Scientist: The target is a chemotaxis protein from Streptococcus.

Target sequence: MGLISTILFLSAAKSSYELVSNRKAIMRNAQEAASESKRFNHLQAQLKDQLQNLQTEAQKISPLAQDLSYKAQAFGKEAQARAEQIQAQMEQAQAHVEELQAKIKASNKP

Starting minibinder: HHAVVAAELIGGAALIVLLYEGSSPELRRRVRRLARQLLATVEETHEAGQRVARRRGRPDPDLEAAIQAYQQAIEQLEEFLRRS

Modelled complex:
Amino acid sequence: MGLISTILFLSAAKSSYELVSNRKAIMRNAQEAASESKRFNHLQAQLKDQLQNLQTEAQKISPLAQDLSYKAQAFGKEAQARAEQIQAQMEQAQAHVEELQAKIKASNKP
Amino acid sequence: HHAVVAAELIGGAALIVLLYEGSSPELRRRVRRLARQLLATVEETHEAGQRVARRRGRPDPDLEAAIQAYQQAIEQLEEFLRRS
């Protein structure tokens, strides 16, 4: 095995090792992000179940608590609608920023 | 929709206070237990939401509003448990 072949083989092995190591790190980060999102969604579902149990107990105890439970539910639906409006406004603003950046990049292209 | 869950939680914290005020001693003990359970879950949810937010490269106003509401609910539940 000649000197040139040995150098090429070691360079290829190093590049393969680095590619595999980067892929493992990327996959680990993606798995951690998915796990964190899954835990967050699970905890939110658990919160919602606890709130439903609380609302059920309130309905058994007091007509005033029952009315408040109804109003809290209606408030949650209104808050969702407002959050969707805010998100749409941010998406529109982001599209405008991206358009301006594209115009700047076209004029400043190196 | 994270903000909806958070809004329902704020209403739930207010409902705990009303239930406590209108309850017999046995029911007050149950209300405090529910408040402690809810607080523990909200604290975990707040932490998990912050972890998700830190990994995002872009702002998410729905998520940020939810995180703020979770913090507010924690403060309200802690104050309630301190007073009760």
């Amino acid at each position: 095995m000649g000197l040139i072949s040995t150098i090429l083989f070691l360079s290829a092995a190093k590049s393969s090792y680095e590619l595999v190591s980067n892929r493992k790190a990327i996959m680990r980060n993606a798995q951690e992000a998915a796990s964190e999102s899954k835990r967050f969604n699970h905890l939110q579902a658990q919160l919602k179940d606890q709130l439903q149990n609380l609302q059920t107990e309130a309905q058994k105890i007091s007509p005033l608590a029952q009315d408040l439970s109804y109003k809290a539910q209606a408030f949650g639906k209104e808050a969702q609608a407002r959050a969707e409006q805010i998100q749409a406004q941010m998406e529109q603003a982001q599209a405008h920023v991206e358009e301006l950046q594209a115009k700047i990049k076209a004029s400043n292209k190196p | 929709h994270h903000a909806v869950v958070a809004a329902e939680l704020i209403g739930g914290a207010a409902l705990i206070v009303l239930l406590y005020e209108g309850s017999s001693p046995e029911l007050r003990r149950r209300v405090r237990r529910l408040a402690r359970q809810l607080l523990a879950t909200v604290e975990e949810t707040h932490e998990a939401g912050q972890r998700v937010a830190r990994r995002r490269g872009r702002p998410d106003p729905d998520l940020e509003a939810a995180i703020q509401a979770y913090q507010q609910a924690i403060e309200q539940l802690e104050e309630f448990l301190r007073r009760s």

Colleague: All the structures and binding effects we discuss are predicted by computation, and none is measured.

Scientist: The first trial puts Ala48Tyr/Arg51Glu into the binder's second helix. Ala48 rests against the target's Phe40, and Arg51 forms a salt bridge with its Glu36. What happens?

Colleague: The variant scores far below the start, which remains the parent sequence, the one we build on. No reliable binding pose emerges. Tyrosine may crowd Phe40 and glutamate may repel Glu36, but their effects can't be separated.

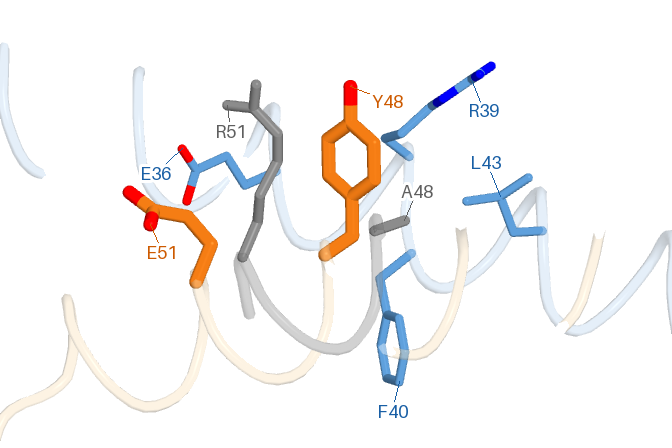
Ala48Tyr/Arg51Glu, with old side chains gray, new ones orange, and target Glu36, Arg39, Phe40 and Leu43 blue. Here and below, any dashes link polar atoms that lie close in one sampled model; only those that persist from model to model count as bonds in the text.

Scientist: What about Arg51Tyr alone, replacing that same partner of target Glu36?

Colleague: It scores below the parent sequence, again without a dependable pose. Tyrosine has no positive charge, so losing the salt bridge is a plausible cause.

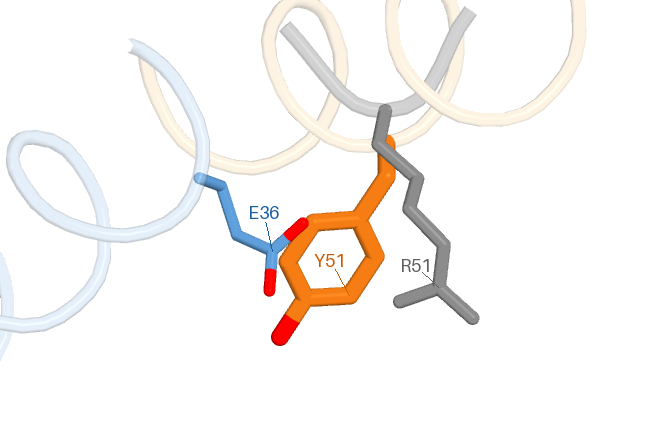
Arg51Tyr beside target Glu36.

Scientist: In the binder's first helix, Val4 touches target Gly76 and Gln80. How does Val4Gln do?

Colleague: It scores about level and isn't kept. Glutamine retains only Gln80, while binder Pro61 picks up target Gln87. Valine's contact with Gly76 seems dispensable.

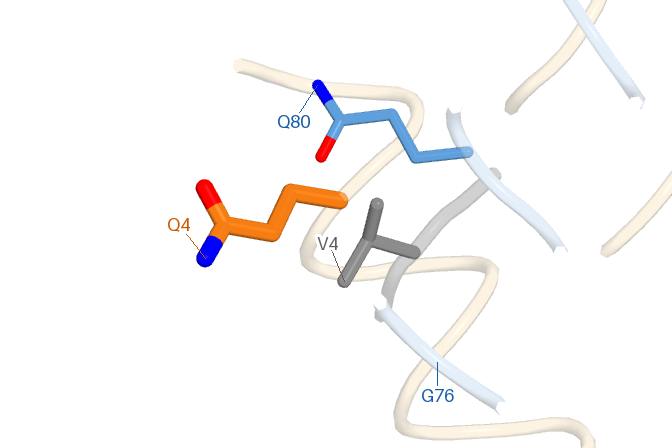
Val4Gln with target Gly76 and Gln80.

Scientist: Leu9Ala shortens a first-helix side chain that lies against target Leu51.

Colleague: That scores above the parent sequence and takes its place. Alanine only grazes target Leu47 and Leu51. Binder Gln37 gains a backbone hydrogen bond to target Gln50, and binder Thr45 meets target Gln44, though binder Thr41 leaves target Gln46. Less bulk may let the second helix settle more favorably.

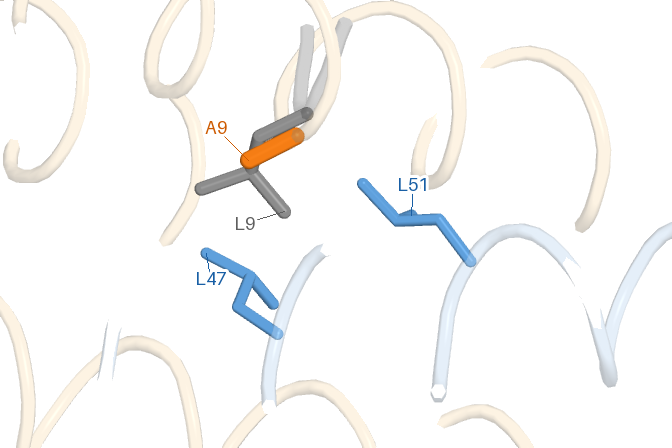
Leu9Ala near target Leu47 and Leu51, with the old binder laid onto the new pose.

Scientist: Next is Leu38Asp/Arg51Glu in the second helix. Leu38 contacts target Leu51, and Arg51 now just brushes target Glu36.

Colleague: The pair scores far below the parent sequence, with no trustworthy pose. Burying aspartate against leucine is probably costly, and glutamate again puts a negative charge near Glu36. Either could be responsible.

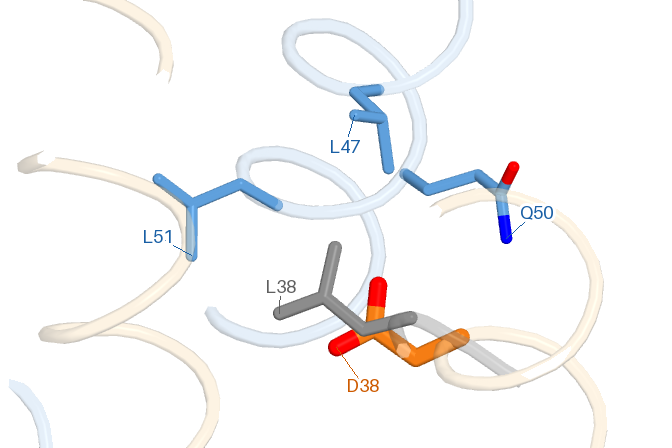
Leu38Asp among target Leu47, Gln50 and Leu51.

Scientist: And Gly22Asn/Gln72Ile, in the first and third helices? Neither original residue has a steady target contact.

Colleague: It scores much the same, so neither is retained. Asn22 lightly touches target Leu68, and Ile72 finds no lasting partner. Binder Arg51 also comes near the similarly charged target Arg39. Little useful contact seems to be added.

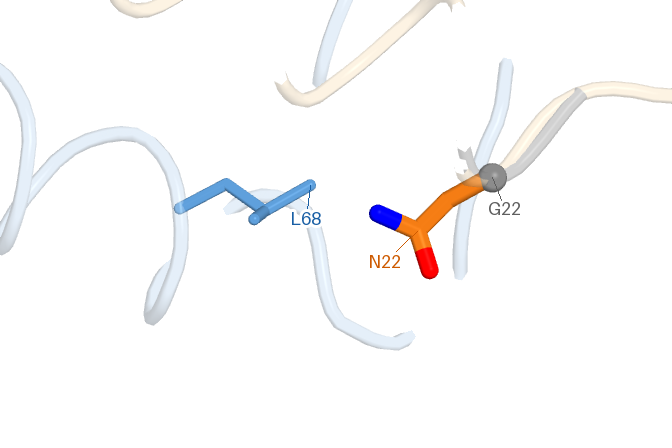
Gly22Asn near target Leu68, with the old binder overlaid on the new pose.

Scientist: Gly49Met/Pro59Tyr changes a second-helix glycine that grazes target Phe40 and a loop proline with no regular partner.

Colleague: This one scores far below the parent sequence and can't be placed confidently. Methionine may not fit beside Phe40, or removing proline may loosen the loop. The trial doesn't tell us which.

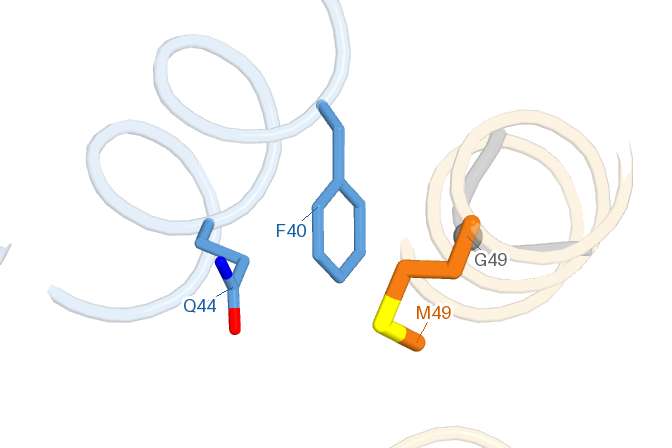
Gly49Met by target Phe40 and Gln44, with the variant laid onto the earlier pose.

Scientist: What does Gly22Asn do by itself, given that the glycine makes no steady contact?

Colleague: It scores on a par with the parent sequence and is set aside. Asparagine has no consistent partner either. Binder Ile10 and Pro61 gain contacts with target Phe75 and Gln87 respectively, without evident benefit.

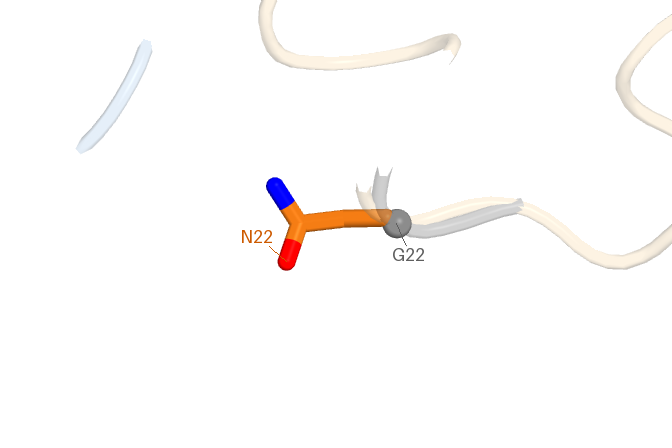
Gly22Asn, with the old binder overlaid on the new pose and no target residue close enough to draw.

Scientist: Now take Gly22Asn/Leu27Lys, which also replaces a second-helix leucine that skims target Ile61.

Colleague: Together they score above the parent sequence, and both carry forward. The pose shifts. Lys27 lies against Ile61 and hydrogen-bonds to its backbone, binder Val31 also reaches Ile61, and Asn22 brushes target Ser62 and Leu68. Since Gly22Asn alone is neutral, lysine appears to make the difference, perhaps with help from asparagine. Its carbon chain can pack while its amino group reaches a backbone oxygen.

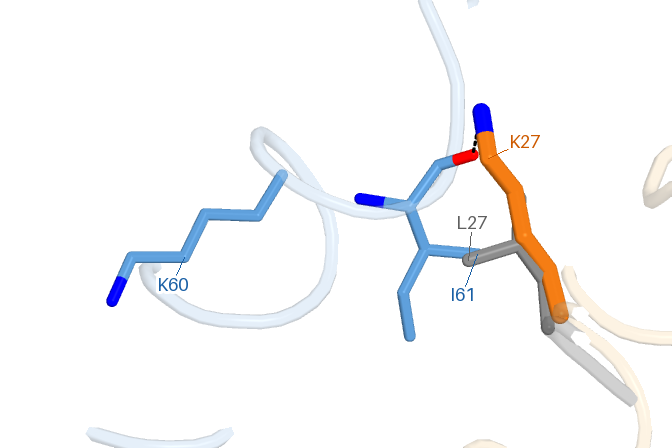
Leu27Lys with target Lys60 and Ile61, the old binder superimposed on the new pose.

Scientist: In Glu8Ile/Asp62Ser, first-helix Glu8 has glancing contacts with target Lys48 and Leu51, while third-helix Asp62 has no stable ones.

Colleague: The result scores far below the parent sequence. Ile8 does settle against Leu51, but binder Val5 loses target Lys48. At target Ile61, the hydrogen bond from binder Lys27 and the packing from binder Val31 both disappear. Those losses may outweigh the contacts gained, though neither substitution can be singled out.

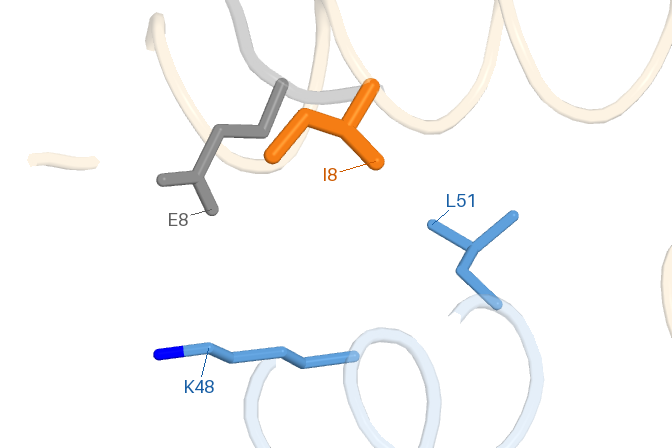
Glu8Ile beside target Lys48 and Leu51.

Scientist: How about Ala69Gly/Gln72Ile? Both sit in the third helix, without steady target contacts.

Colleague: That scores above the parent sequence, and both are adopted. Gly69 grazes target Gln80, and Ile72 grazes target Ala83. Nearby, binder Ala65 and Gln68 now meet target Glu84 and Ala83 respectively, so this helix may be lying closer. Gln72Ile appears earlier in a neutral pair, but on a different parent sequence, so glycine can't take sole credit.

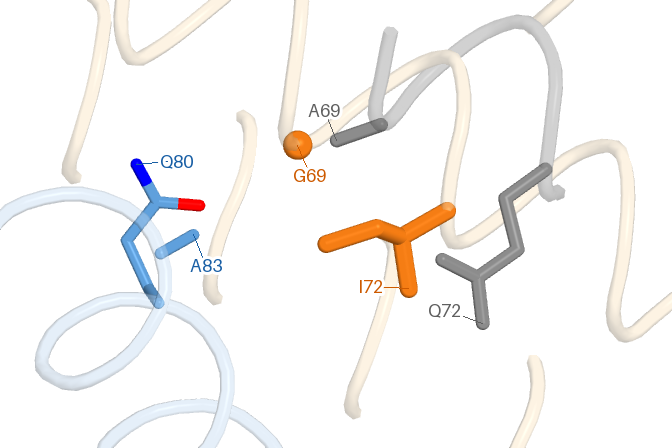
Ala69Gly/Gln72Ile with target Gln80 and Ala83.

Scientist: Gln68Tyr then alters the third-helix residue resting on target Ala83.

Colleague: It scores about the same, and glutamine stays. Tyrosine touches Ala83 too, so the ring apparently fits without adding much.

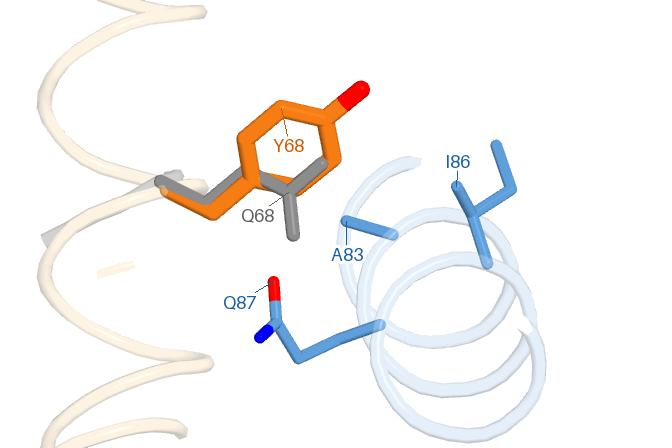
Gln68Tyr near target Ala83, Ile86 and Gln87.

Scientist: Consider Leu15Val/Val52Leu. First-helix Leu15 contacts target Leu54 and Leu68, and second-helix Val52 contacts target Glu36 and Phe40.

Colleague: It scores far below the parent sequence. Val15 keeps only Leu54, while Leu52 adds target Ser37. The pose moves, and binder Ile10, Ala14 and Leu18 lose target Gly76, Ala72 and Leu68 respectively. Valine's shorter reach could loosen the first helix, or the larger residue at 52 could push the binder out of position.

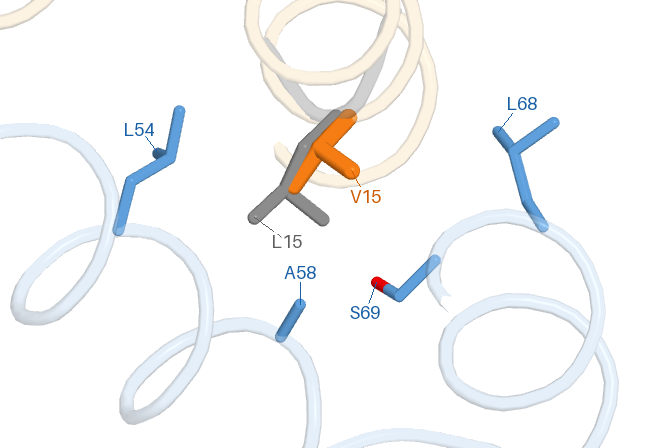
Leu15Val with target Leu54, Ala58, Leu68 and Ser69, the old binder laid onto the new pose.

Scientist: And Leu34Val, where the second-helix leucine leans on target Leu54 and Glu57?

Colleague: Valine scores below the parent sequence. It holds no steady contact, and the pose shifts, with the first helix gaining some partners and losing others. Leucine's extra length is probably needed to reach the target.

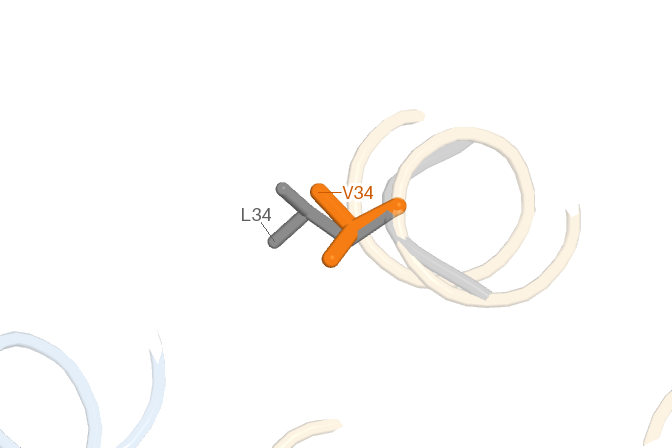
Leu34Val, with the old binder overlaid on the new pose and no target residue near enough to show.

Scientist: Gln76Ile replaces a third-helix glutamine that has no persistent target contact.

Colleague: It scores above the parent sequence and is kept. Isoleucine lightly touches target Ile7 and Phe75, which may suit a nonpolar side chain. Elsewhere, binder Asn22 gains a backbone hydrogen bond to target Ser62 and contact with target Leu64, while binder Lys27 moves its hydrogen bond to the backbone of target Lys60. Isoleucine's faint contacts don't fully explain the gain.

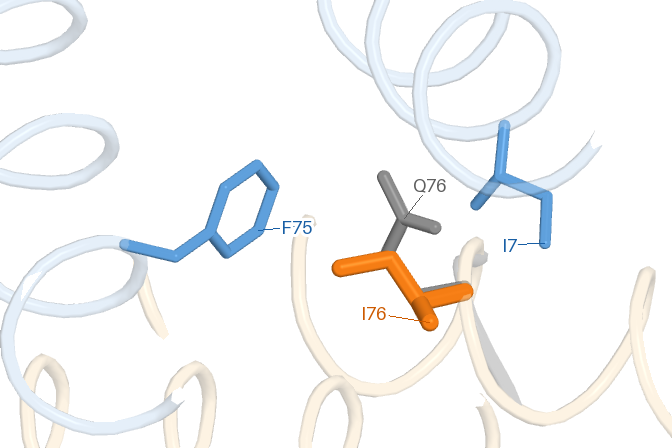
Gln76Ile near target Ile7 and Phe75, with the old binder superimposed on the new pose.

Scientist: What of Glu44Val? This second-helix glutamate forms a salt bridge with target Arg39 and lies against target Leu43.

Colleague: It scores roughly level, so glutamate remains. Valine keeps Leu43 but gives up the salt bridge. Either that bridge contributes little, or new contacts compensate, such as a hydrogen bond from binder Arg55 to target Asn29.

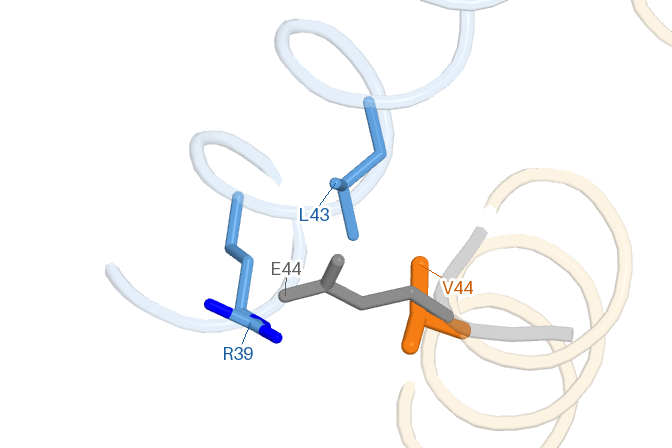
Glu44Val with target Arg39 and Leu43.

Scientist: Which design is best overall?

Colleague: The one carrying Leu9Ala/Gly22Asn/Leu27Lys/Ala69Gly/Gln72Ile/Gln76Ile. It scores far above the start, and its interface is predicted with confidence.

Final sequence: HHAVVAAEAIGGAALIVLLYENSSPEKRRRVRRLARQLLATVEETHEAGQRVARRRGRPDPDLEAAIQGYQIAIEILEEFLRRS

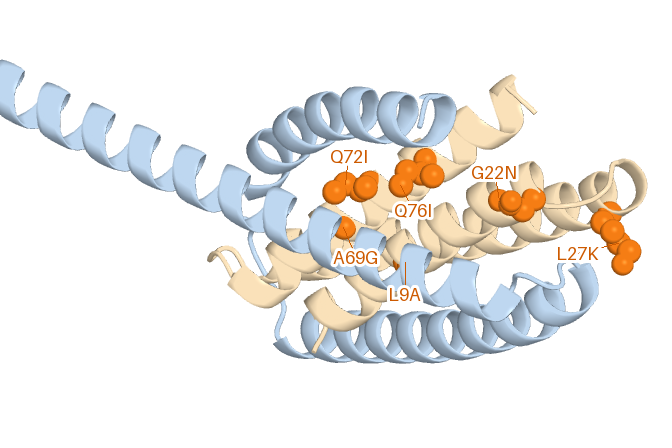
The whole final complex, with the target pale blue, the binder pale orange and side chains that differ from the start as orange spheres.

Scientist: So what does this target want from a binder?

Colleague: The predictions favor a nonpolar core with side chains of suitable length. Binder Leu15, Leu34 and Leu38 cover target Leu51, Leu54 and Leu68, with Leu34 the only one tested alone. Binder Ala48, Val52 and Tyr70 gather around target Phe40, and binder Ile10 and Ala14 meet target Phe75.

Around that core, they favor a small alanine at binder position 9, a lysine at 27 that reaches the target backbone, accompanied by Asn22, and a third helix with the Gly69 and Ile72 pair plus a nonpolar Ile76. Arginine is preferred at 51, near the target's acidic Glu36, although its salt bridge doesn't persist.

They argue against shortening binder Leu34 or putting tyrosine at 51. With less certainty, because the substitutions come in pairs, they also disfavor bulk at 48 and 49, negative charge at 38 and 51, and the combinations Leu15Val/Val52Leu and Glu8Ile/Asp62Ser. A new local contact seems worth little if the rest of the interface loosens to make room for it.